Substitutions in an antibody Fv against a DUF4911 domain-containing protein

The target is a DUF4911 domain-containing protein from Sandaracinus amylolyticus.

Target sequence: MSDTTDGASHVPLGEGLVVRRLRMQPSDIVRLRGILAGYDGLASAHGDRTGVVVLVTTTDREAELDEWLEDVAREIALEVIAE

Starting Fv, numbered sequentially along each chain: VH: EVKLEESGGGLVQPGGSMKLSCAASGFTVSEYFIDWVRQSPEKGLEWVAEIAPKSLGSAIHYAESVKGRFTVSRDDSKSSVYLQMNSLRAEDTGIYYCSGVNFYYWGQGTLVTVSA VL: QVVLTQSPGIMSASPGEKVTITCSASSSVGYMYWFQQKPGTSPKLWIYSTSYLVSGVPARFRGSGSGTSYSLTISRMEAEDAATYYCQQRYSSPITFGGGTKLEIK

Modelled complex:
Amino acid sequence: MSDTTDGASHVPLGEGLVVRRLRMQPSDIVRLRGILAGYDGLASAHGDRTGVVVLVTTTDREAELDEWLEDVAREIALEVIAE
Amino acid sequence: EVKLEESGGGLVQPGGSMKLSCAASGFTVSEYFIDWVRQSPEKGLEWVAEIAPKSLGSAIHYAESVKGRFTVSRDDSKSSVYLQMNSLRAEDTGIYYCSGVNFYYWGQGTLVTVSA
Amino acid sequence: QVVLTQSPGIMSASPGEKVTITCSASSSVGYMYWFQQKPGTSPKLWIYSTSYLVSGVPARFRGSGSGTSYSLTISRMEAEDAATYYCQQRYSSPITFGGGTKLEIK
């Protein structure tokens, strides 16, 4: 199955979603979101009240998101929080 | 460069009204929680209200002490958040800050004095 | 709501002295946040998620704790560290702050 969010039904799917939670300097959060916006809807970014950055994408884009995070981590110190 | 700037404070009589503004630049205001925090010698730092990011439905919450008297709003086209304060009381006196991006960015504050 | 009790309320420390400020929560919280404030300025986020220093905060600062008991430690006091320090919890609504600890240089 290709895209669960792009070409599938409009049912909001907890299934088929990938979540990454990031801890990082608060001063870098705006920059991180700005960089992400240039990647054609690769992931949505959400802050929670505690300051963790939550990235959400579909399973078909999981590898692309992880590559993006590796690339971004060269410029922005960040920690992917274990589940 | 991220910047927050409060304005609209001043002297007001008990029972009066006042509207505070928080002008934001350098970030999209609807993508983050924006919080109002006030400070007084008697109570120290006190959280007043928040508006959630658009992705969380822009939900608004208030401290119990201001609920029903204060209203938060956001105008995305002006990159601004507002605090409408009605039925003001002496205990509302303090410096009012807006804060964003996980309480990392703060304005300089605007003084509100509620005095007969 | 979660009440945060800071101790001490006021303290003095000589240069080079170890300083410990505590923050006790009335119920368990997941993380603690610390702010530094100097007179006439806005609070500055100093320590986030219990133990992470905000960029630019000197390495002599340390945050620690879990559950209901949290602390901010300065390994060796410097004159520039004189300020009021506030703890904050964001685990449960409403967000609450501690009453502050005023740290003075001797």
């Amino acid at each position: 199955m290709s895209d669960t969010t792009d070409g599938a039904s409009h049912v909001p799917l907890g299934e088929g979603l990938v979540v990454r939670r990031l801890r990082m300097q608060p001063s870098d959060i705006v920059r991180l979101r700005g960089i992400l916006a240039g990647y054609d809807g690769l992931a949505s970014a959400h802050g929670d009240r505690t300051g963790v950055v939550v990235l959400v994408t579909t399973t078909d884009r999981e590898a692309e998101l992880d590559e993006w995070l590796e690339d971004v981590a060269r410029e922005i110190a960040l920690e992917v929080i274990a589940e | 460069e991220v910047k927050l700037e409060e304005s609209g404070g001043g002297l007001v009589q008990p029972g009066g009204s006042m509207k505070l503004s928080c002008a934001a630049s350098g970030f999209t205001v609807s993508e983050y929680f924006i919080d109002w925090v006030r400070q007084s010698p008697e109570k120290g730092l006190e959280w007043v209200a928040e508006i959630a990011p658009k992705s969380l439905g822009s939900a608004i919450h208030y401290a119990e002490s201001v609920k029903g008297r204060f209203t938060v709003s956001r105008d995305d086209s002006k990159s601004s958040v507002y605090l409408q304060m009605n039925s003001l009381r002496a205990e509302d006196t303090g410096i009012y800050y807006c804060s964003g991006v996980n309480f990392y960015y703060w304005g300089q504050g605007t003084l509100v004095t509620v005095s007969a | 709501q979660v009440v945060l009790t800071q101790s001490p309320g006021i303290m003095s420390a000589s240069p080079g002295e170890k300083v410990t400020i505590t923050c006790s929560a009335s119920s368990s919280v997941g993380y603690m946040y610390w702010f530094q404030q100097k007179p006439g300025t806005s609070p500055k986020l100093w320590i986030y998620s219990t133990s992470y220093l905000v960029s630019g905060v000197p390495a002599r600062f340390r945050g620690s704790g879990s559950g209901t008991s949290y602390s901010l430690t300065i390994s060796r006091m410097e004159a520039e560290d004189a300020a009021t320090y506030y703890c904050q919890q964001r685990y449960s609504s409403p967000i609450t702050f501690g009453g502050g600890t005023k740290l003075e240089i001797k």

All structures, and all judgements of whether binding rises, falls or holds, are computed rather than measured.

Q: Does VH E31->A / VH Y104->F weaken or strengthen the predicted grip on the target?

A: It weakens it greatly, and the starting design remains the template, the best design so far. VH E31 forms a salt bridge with target R33, and VH Y104 rests against target P26 and S27. The variant has no reliable pose. Alanine cannot pair with arginine, a plausible cost, though the hydroxyl lost at VH 104 may also matter.

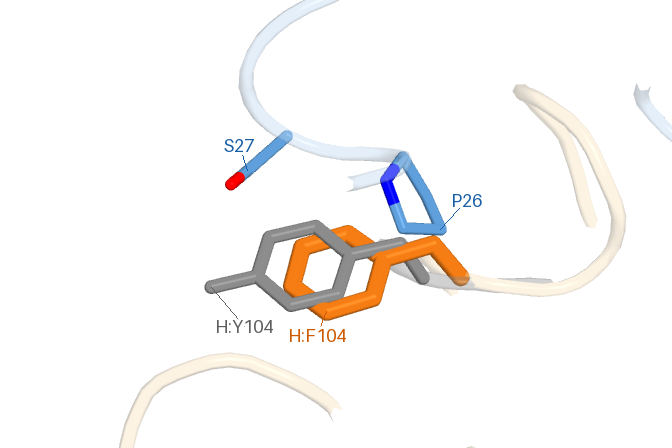
VH Y104->F beside target P26 and S27, with the old side chain gray, the new one orange and target residues blue. Here and below, any dashes link polar atoms that lie close in one sampled model; the text counts only contacts that most of the models share.

Q: Should VL V54->H / VL S93->E be considered a predicted gain of binding?

A: No, it is a large predicted loss. VL V54 only grazes target Q25, as VL S93 does target R49. An acid near arginine looks attractive, yet the variant cannot be placed with confidence. Such faint original contacts do not explain why.

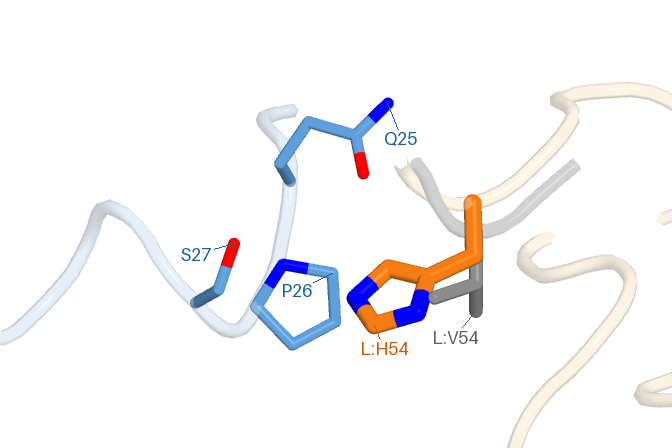
VL V54->H near target Q25, P26 and S27.

Q: Does VH E50->Q / VL R90->Y raise, lower or preserve modelled binding?

A: It lowers it. Neutral glutamine gives up the VH E50 salt bridge to target R49, while the tyrosine keeps VL 90 against R49 but loses target T50. VH D35 takes over the salt bridge, apparently without making up for the losses, which include the VL Y31 hydrogen bond to target R23.

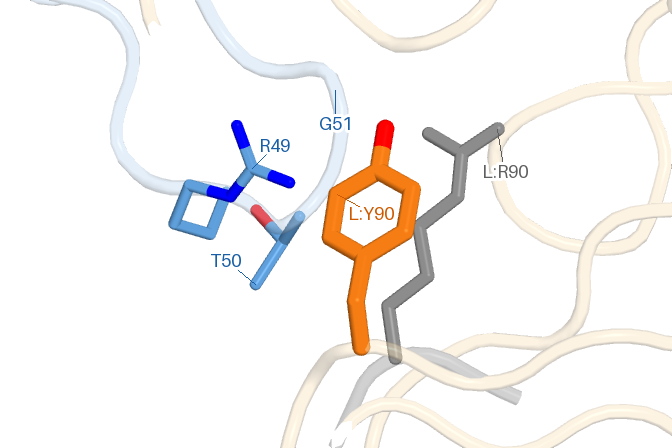
VL R90->Y beside target R49, T50 and G51.

Q: Is the grip expected to weaken or strengthen with VH S55->R / VH Y105->W?

A: It is expected to weaken. VH S55 hydrogen-bonds to target H46, which the long arginine merely brushes. VH Y105 has a faint contact with target S27, and tryptophan finds no steady partner. Other contacts shift, and VL Y52 loses its hydrogen bond to target E79. The added bulk seems to bring little.

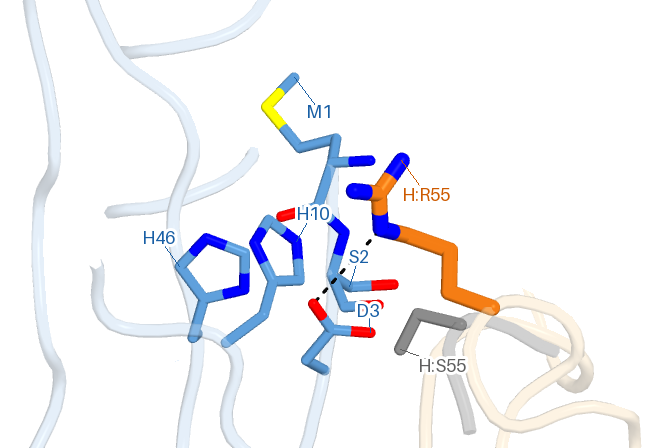
VH S55->R near target H10, H46 and the N-terminal residues, with the old binder laid onto the new pose.

Q: Does VH G26->E / VL Y33->K count as a gain in computed binding?

A: No, computed binding falls sharply, and no dependable pose emerges. VH G26 lies at the edge of target V30, while VL Y33 presses against target T50 and hydrogen-bonds to its backbone. Lysine probably replaces that ring poorly, and glutamate may disturb a loop that needs glycine's flexibility.

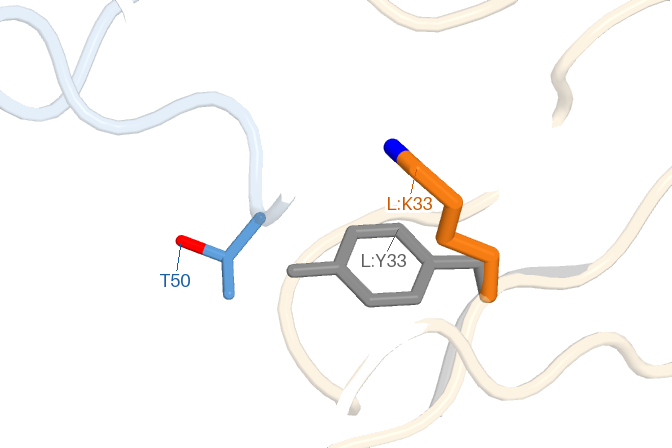
VL Y33->K beside target T50, with the variant laid onto the earlier pose.

Q: Is VH E31->N / VL I95->Y predicted to raise, lower or preserve binding?

A: It is predicted to lower it greatly, leaving the pose uncertain. Asparagine lacks the charge for the salt bridge to target R33, and tyrosine adds bulk where VL I95 meets target R49. Both neutral replacements at VH 31 have fared badly, which suggests a need for an acid, though neither comes alone.

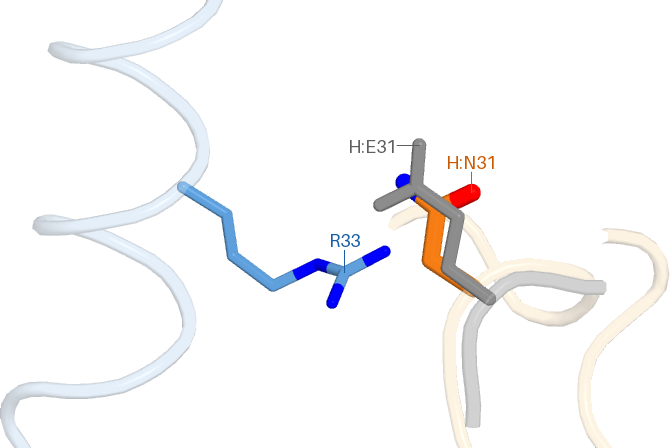
VH E31->N beside target R33, with the variant laid onto the earlier pose.

Q: Does VH E31->D / VL S93->L loosen or tighten the modelled grip?

A: It tightens it, and both substitutions enter the template. The shorter aspartate keeps the salt bridge and packing with target R33. Leucine packs against target R49, which serine hardly reached, plausibly because arginine's long stem offers a nonpolar surface. VH N102 and VL R90 gain hydrogen bonds to the backbone of target D48 and R49 respectively, while VL S49 loses one to target R23. The credit belongs to the pair.

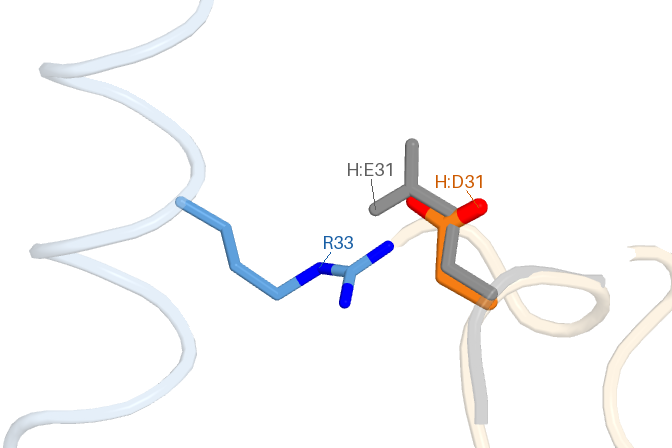
VH E31->D beside target R33.

Q: Is VL Y52->E / VL S55->T a gain-of-binding variant in the predictions?

A: No, it loses heavily and has no trustworthy pose. VL Y52 lies against target R23 and hydrogen-bonds to both R23 and E79. Glutamate could attract the first but repel the second, and it lacks the ring. VL S55 holds target Q25 through packing and a backbone hydrogen bond, which branched threonine might disturb.

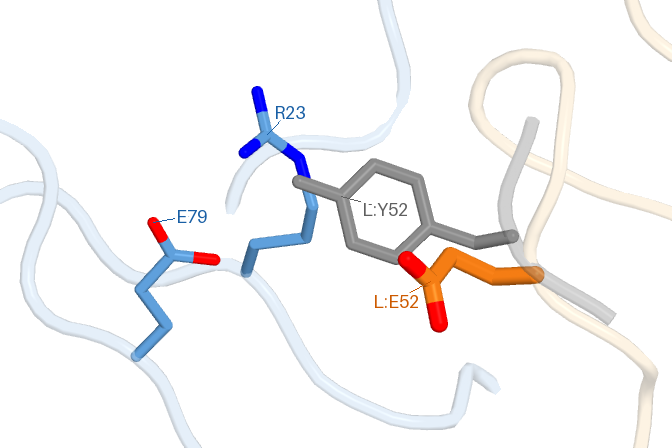
VL Y52->E beside target R23 and E79.

Q: Does predicted binding rise, fall or hold with VH Y105->I / VL Y31->D?

A: It falls a long way, with no convincing pose. VH Y105 only skims target S27 and V30, whereas VL Y31 hydrogen-bonds to target R23. Aspartate complements arginine in charge but may be too short to reach it.

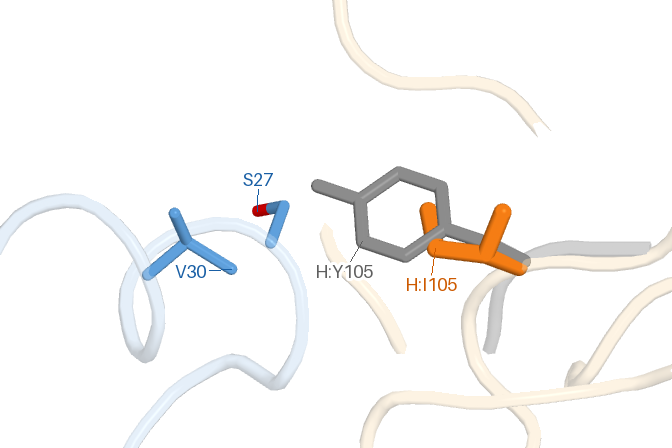
VH Y105->I near target S27 and V30, with the variant laid onto the earlier pose.

Q: Does VH F27->N / VL I95->R weaken or strengthen the computed grip?

A: It weakens it greatly, and the Fv adopts a different pose. VH F27 covers the nonpolar target V30, but asparagine makes no lasting contact. VL 95 leaves the fringe of target R49 for target R74, where the arginine packs and hydrogen-bonds to the backbone despite the like charges. Lost nonpolar packing and added positive charge could each disfavor the original pose.

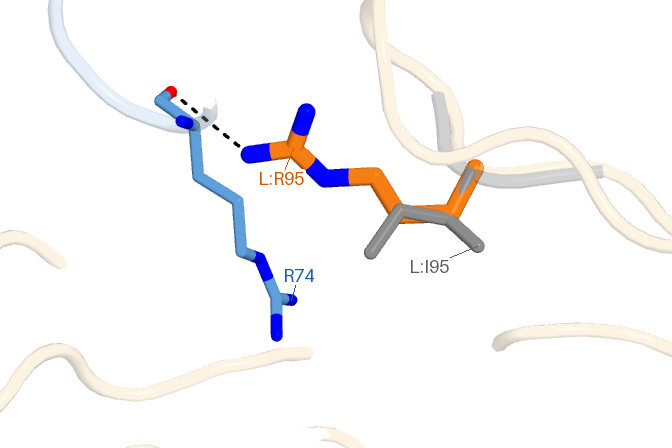
VL I95->R beside target R74, with the old binder laid onto the new pose.

Q: Should VH N102->L / VH Y105->F be counted as a modelled gain of binding?

A: No, it is a large modelled loss. Leucine keeps VH 102 against target G51 and adds target I29, but cannot make asparagine's hydrogen bond to the target D48 backbone. Phenylalanine retains only a glancing contact with target V30, and VH E50 stops packing against target R49. The polar bond may be worth more than the extra nonpolar contact.

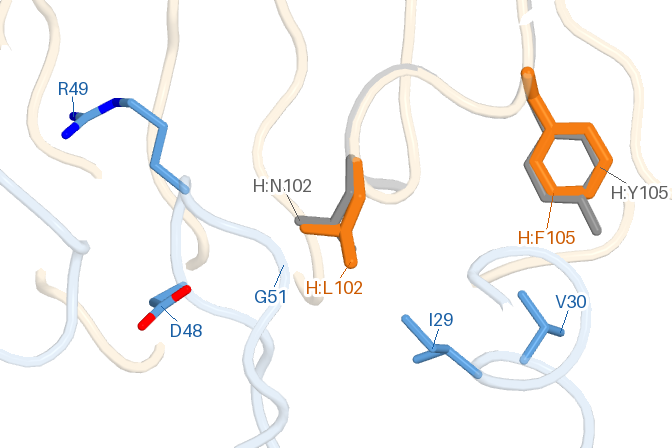
VH N102->L / VH Y105->F among target I29, V30, D48, R49 and G51, with the old binder laid onto the new pose.

Q: Is VH D31->E / VL Y52->R expected to raise, lower or preserve binding?

A: It is expected to lower it. The restored glutamate still pairs with target R33. Arginine at VL 52 forms a salt bridge with target E79 but brings positive charge close to target R23, and VH V101 loses target I29. Both charges have now been tried at VL 52, and neutral tyrosine may suit it because its two neighbors are oppositely charged.

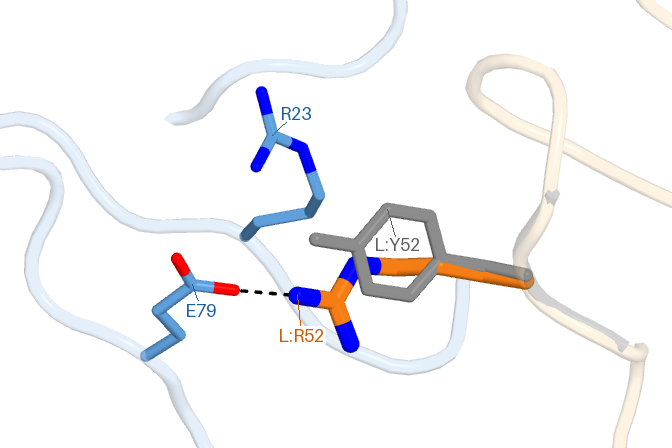
VL Y52->R beside target R23 and E79.

Q: Does the predicted grip weaken or strengthen with VH F33->P / VL Y52->R?

A: It weakens greatly, and the pose becomes unreliable. Proline removes the ring that lies against target D48 and R49 and constrains the backbone. The same VL arginine allowed a pose in the previous trial, so the proline probably adds to the damage.

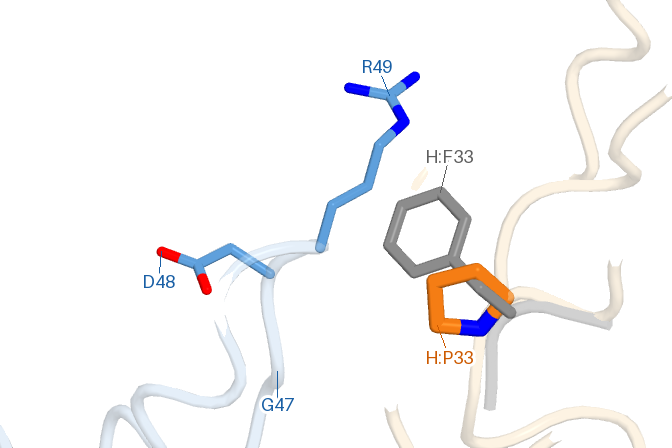
VH F33->P near target G47, D48 and R49, with the variant laid onto the earlier pose.

Q: Does VL R90->E / VL L93->R qualify as a predicted gain of binding?

A: No, predicted binding drops steeply. Glutamate at VL 90 forms a salt bridge with target R49, as does VH D35, but the hydrogen bond from VL 90 to the R49 backbone disappears. VL 93 no longer packs against R49 and only brushes target T5. VH Y32, F33 and E50 also lose packing, so new charge pairs seem not to offset a poorer fit.

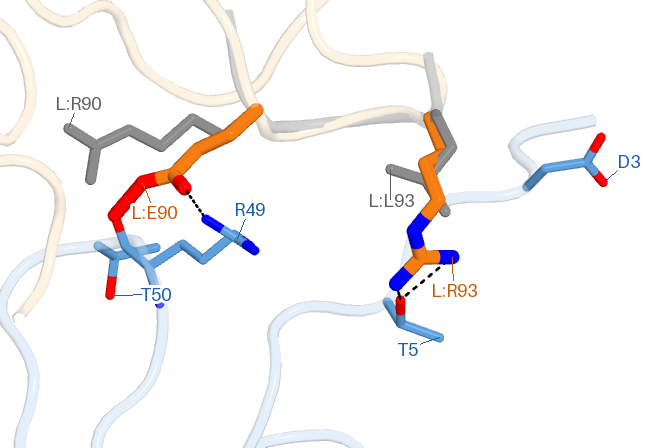
VL R90->E / VL L93->R near target D3, T5, R49 and T50, with the old binder laid onto the new pose.

Q: Does VH Y32->R / VH N102->T raise, lower or preserve computed binding?

A: It lowers it greatly, and no credible pose is found. VH Y32 lies against target V30 and R33, where another arginine risks repulsion. Threonine may be too short to keep the VH N102 hydrogen bond to the target D48 backbone.

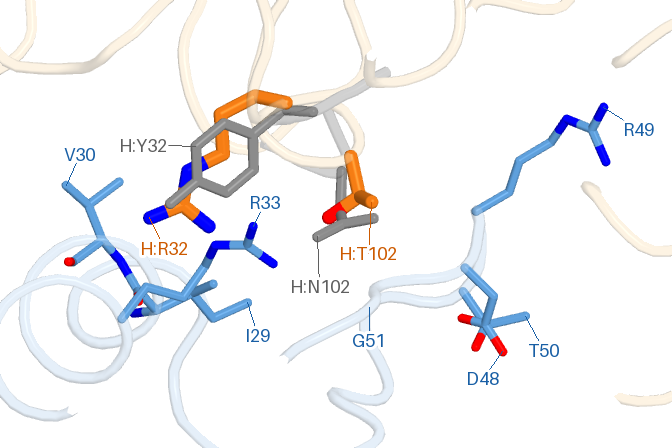
VH Y32->R / VH N102->T near target V30, R33, D48 and G51, with the variant laid onto the earlier pose.

Q: Is VH F33->W / VL Y48->K predicted to weaken or strengthen the grip?

A: It is predicted to weaken it greatly, with no secure pose. VL Y48, a framework residue, spans target R23 through P26 and hydrogen-bonds to the M24 backbone. Lysine is unlikely to replace that broad surface and brings positive charge near R23. Tryptophan might crowd target D48 and R49, but its share is unknown.

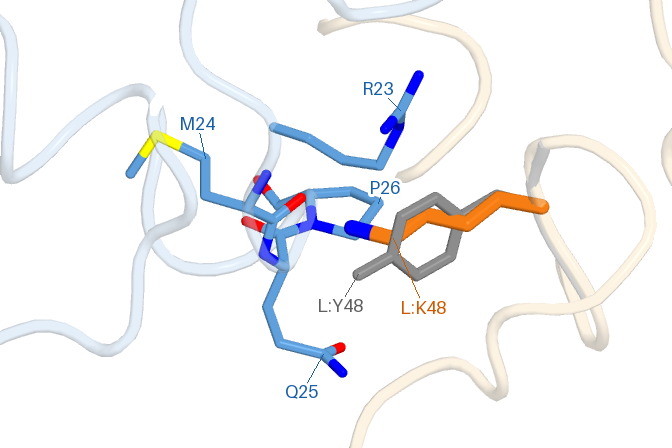
VL Y48->K beside target R23, M24, Q25 and P26, with the variant laid onto the earlier pose.

Q: Should VH F33->Y / VH K54->E be considered a gain in modelled binding?

A: Yes, modelled binding rises, and both substitutions join the template. Tyrosine packs against target D48 and R49 just as phenylalanine does, and neither residue at VH 54 makes steady contact with the target. The contacts do not explain the gain. A more negative Fv might suit this arginine-rich surface, but that is conjecture.

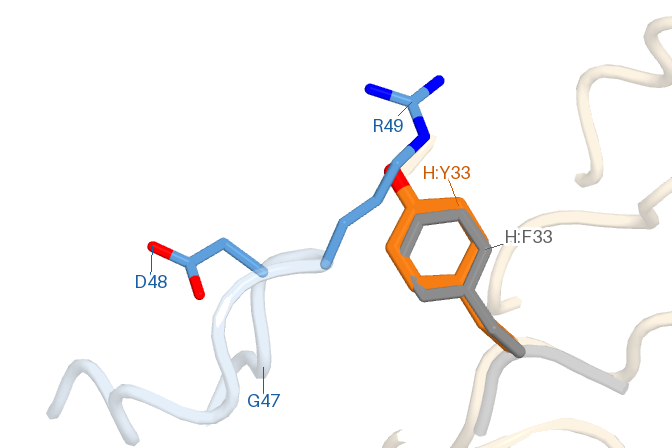
VH F33->Y beside target G47, D48 and R49.

Q: Does VH Y33->P / VH A52->G raise, lower or preserve predicted binding?

A: It lowers it, and the template stands. Proline still packs against target D48 and R49, and VL I95 gains packing on R49. VH 52 has no steady contact before or after. Proline's smaller surface or glycine's flexibility may be responsible, though the contacts do not show it.

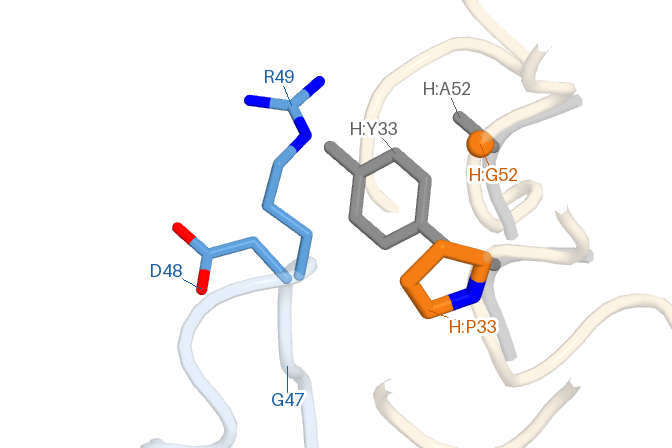
VH Y33->P / VH A52->G near target G47, D48 and R49.

The best design overall comes from trial 17 and carries VH E31->D / VH F33->Y / VH K54->E / VL S93->L. It is predicted to bind better than the start, and its modelled interface is moderately confident.

Final sequence: VH: EVKLEESGGGLVQPGGSMKLSCAASGFTVSDYYIDWVRQSPEKGLEWVAEIAPESLGSAIHYAESVKGRFTVSRDDSKSSVYLQMNSLRAEDTGIYYCSGVNFYYWGQGTLVTVSA VL: QVVLTQSPGIMSASPGEKVTITCSASSSVGYMYWFQQKPGTSPKLWIYSTSYLVSGVPARFRGSGSGTSYSLTISRMEAEDAATYYCQQRYSLPITFGGGTKLEIK

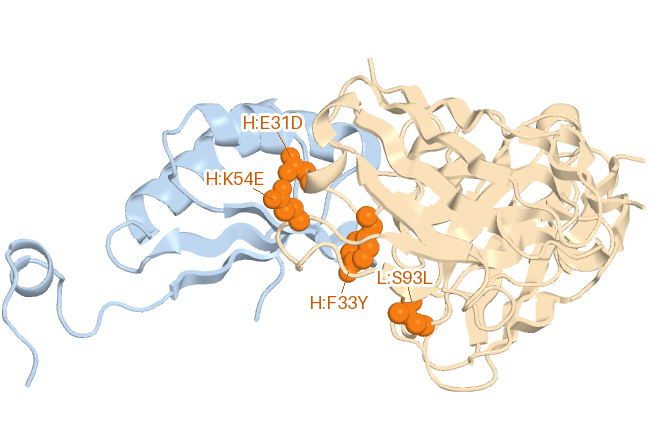
The whole final complex, with the target pale blue, the binder pale orange and side chains that differ from the start as orange spheres.

Because substitutions come in pairs, preferences at single positions are inferences. On the target helix, the predictions favor an acid at VH 31 for R33, aromatic or nonpolar side chains at VH 27, 32 and 101 around V30, and tyrosine at VH 104 against P26 and S27.

Around target D48 to G51, they favor an acid at VH 50 for R49, with tyrosine at VH 33 and leucine at VL 93 packed against it. VH N102, VL R90 and VL Y33 supply hydrogen bonds to the target backbone. Along target R23 to P26, they favor tyrosines at VL 31, 48 and 52, the last also reaching target E79, with VL L53 and S55 holding target Q25.

The predictions argue against neutralizing VH 31 or 50, placing proline at VH 33, giving up backbone hydrogen bonds, and exchanging contacting tyrosines for charged residues, even where a new salt bridge looks possible.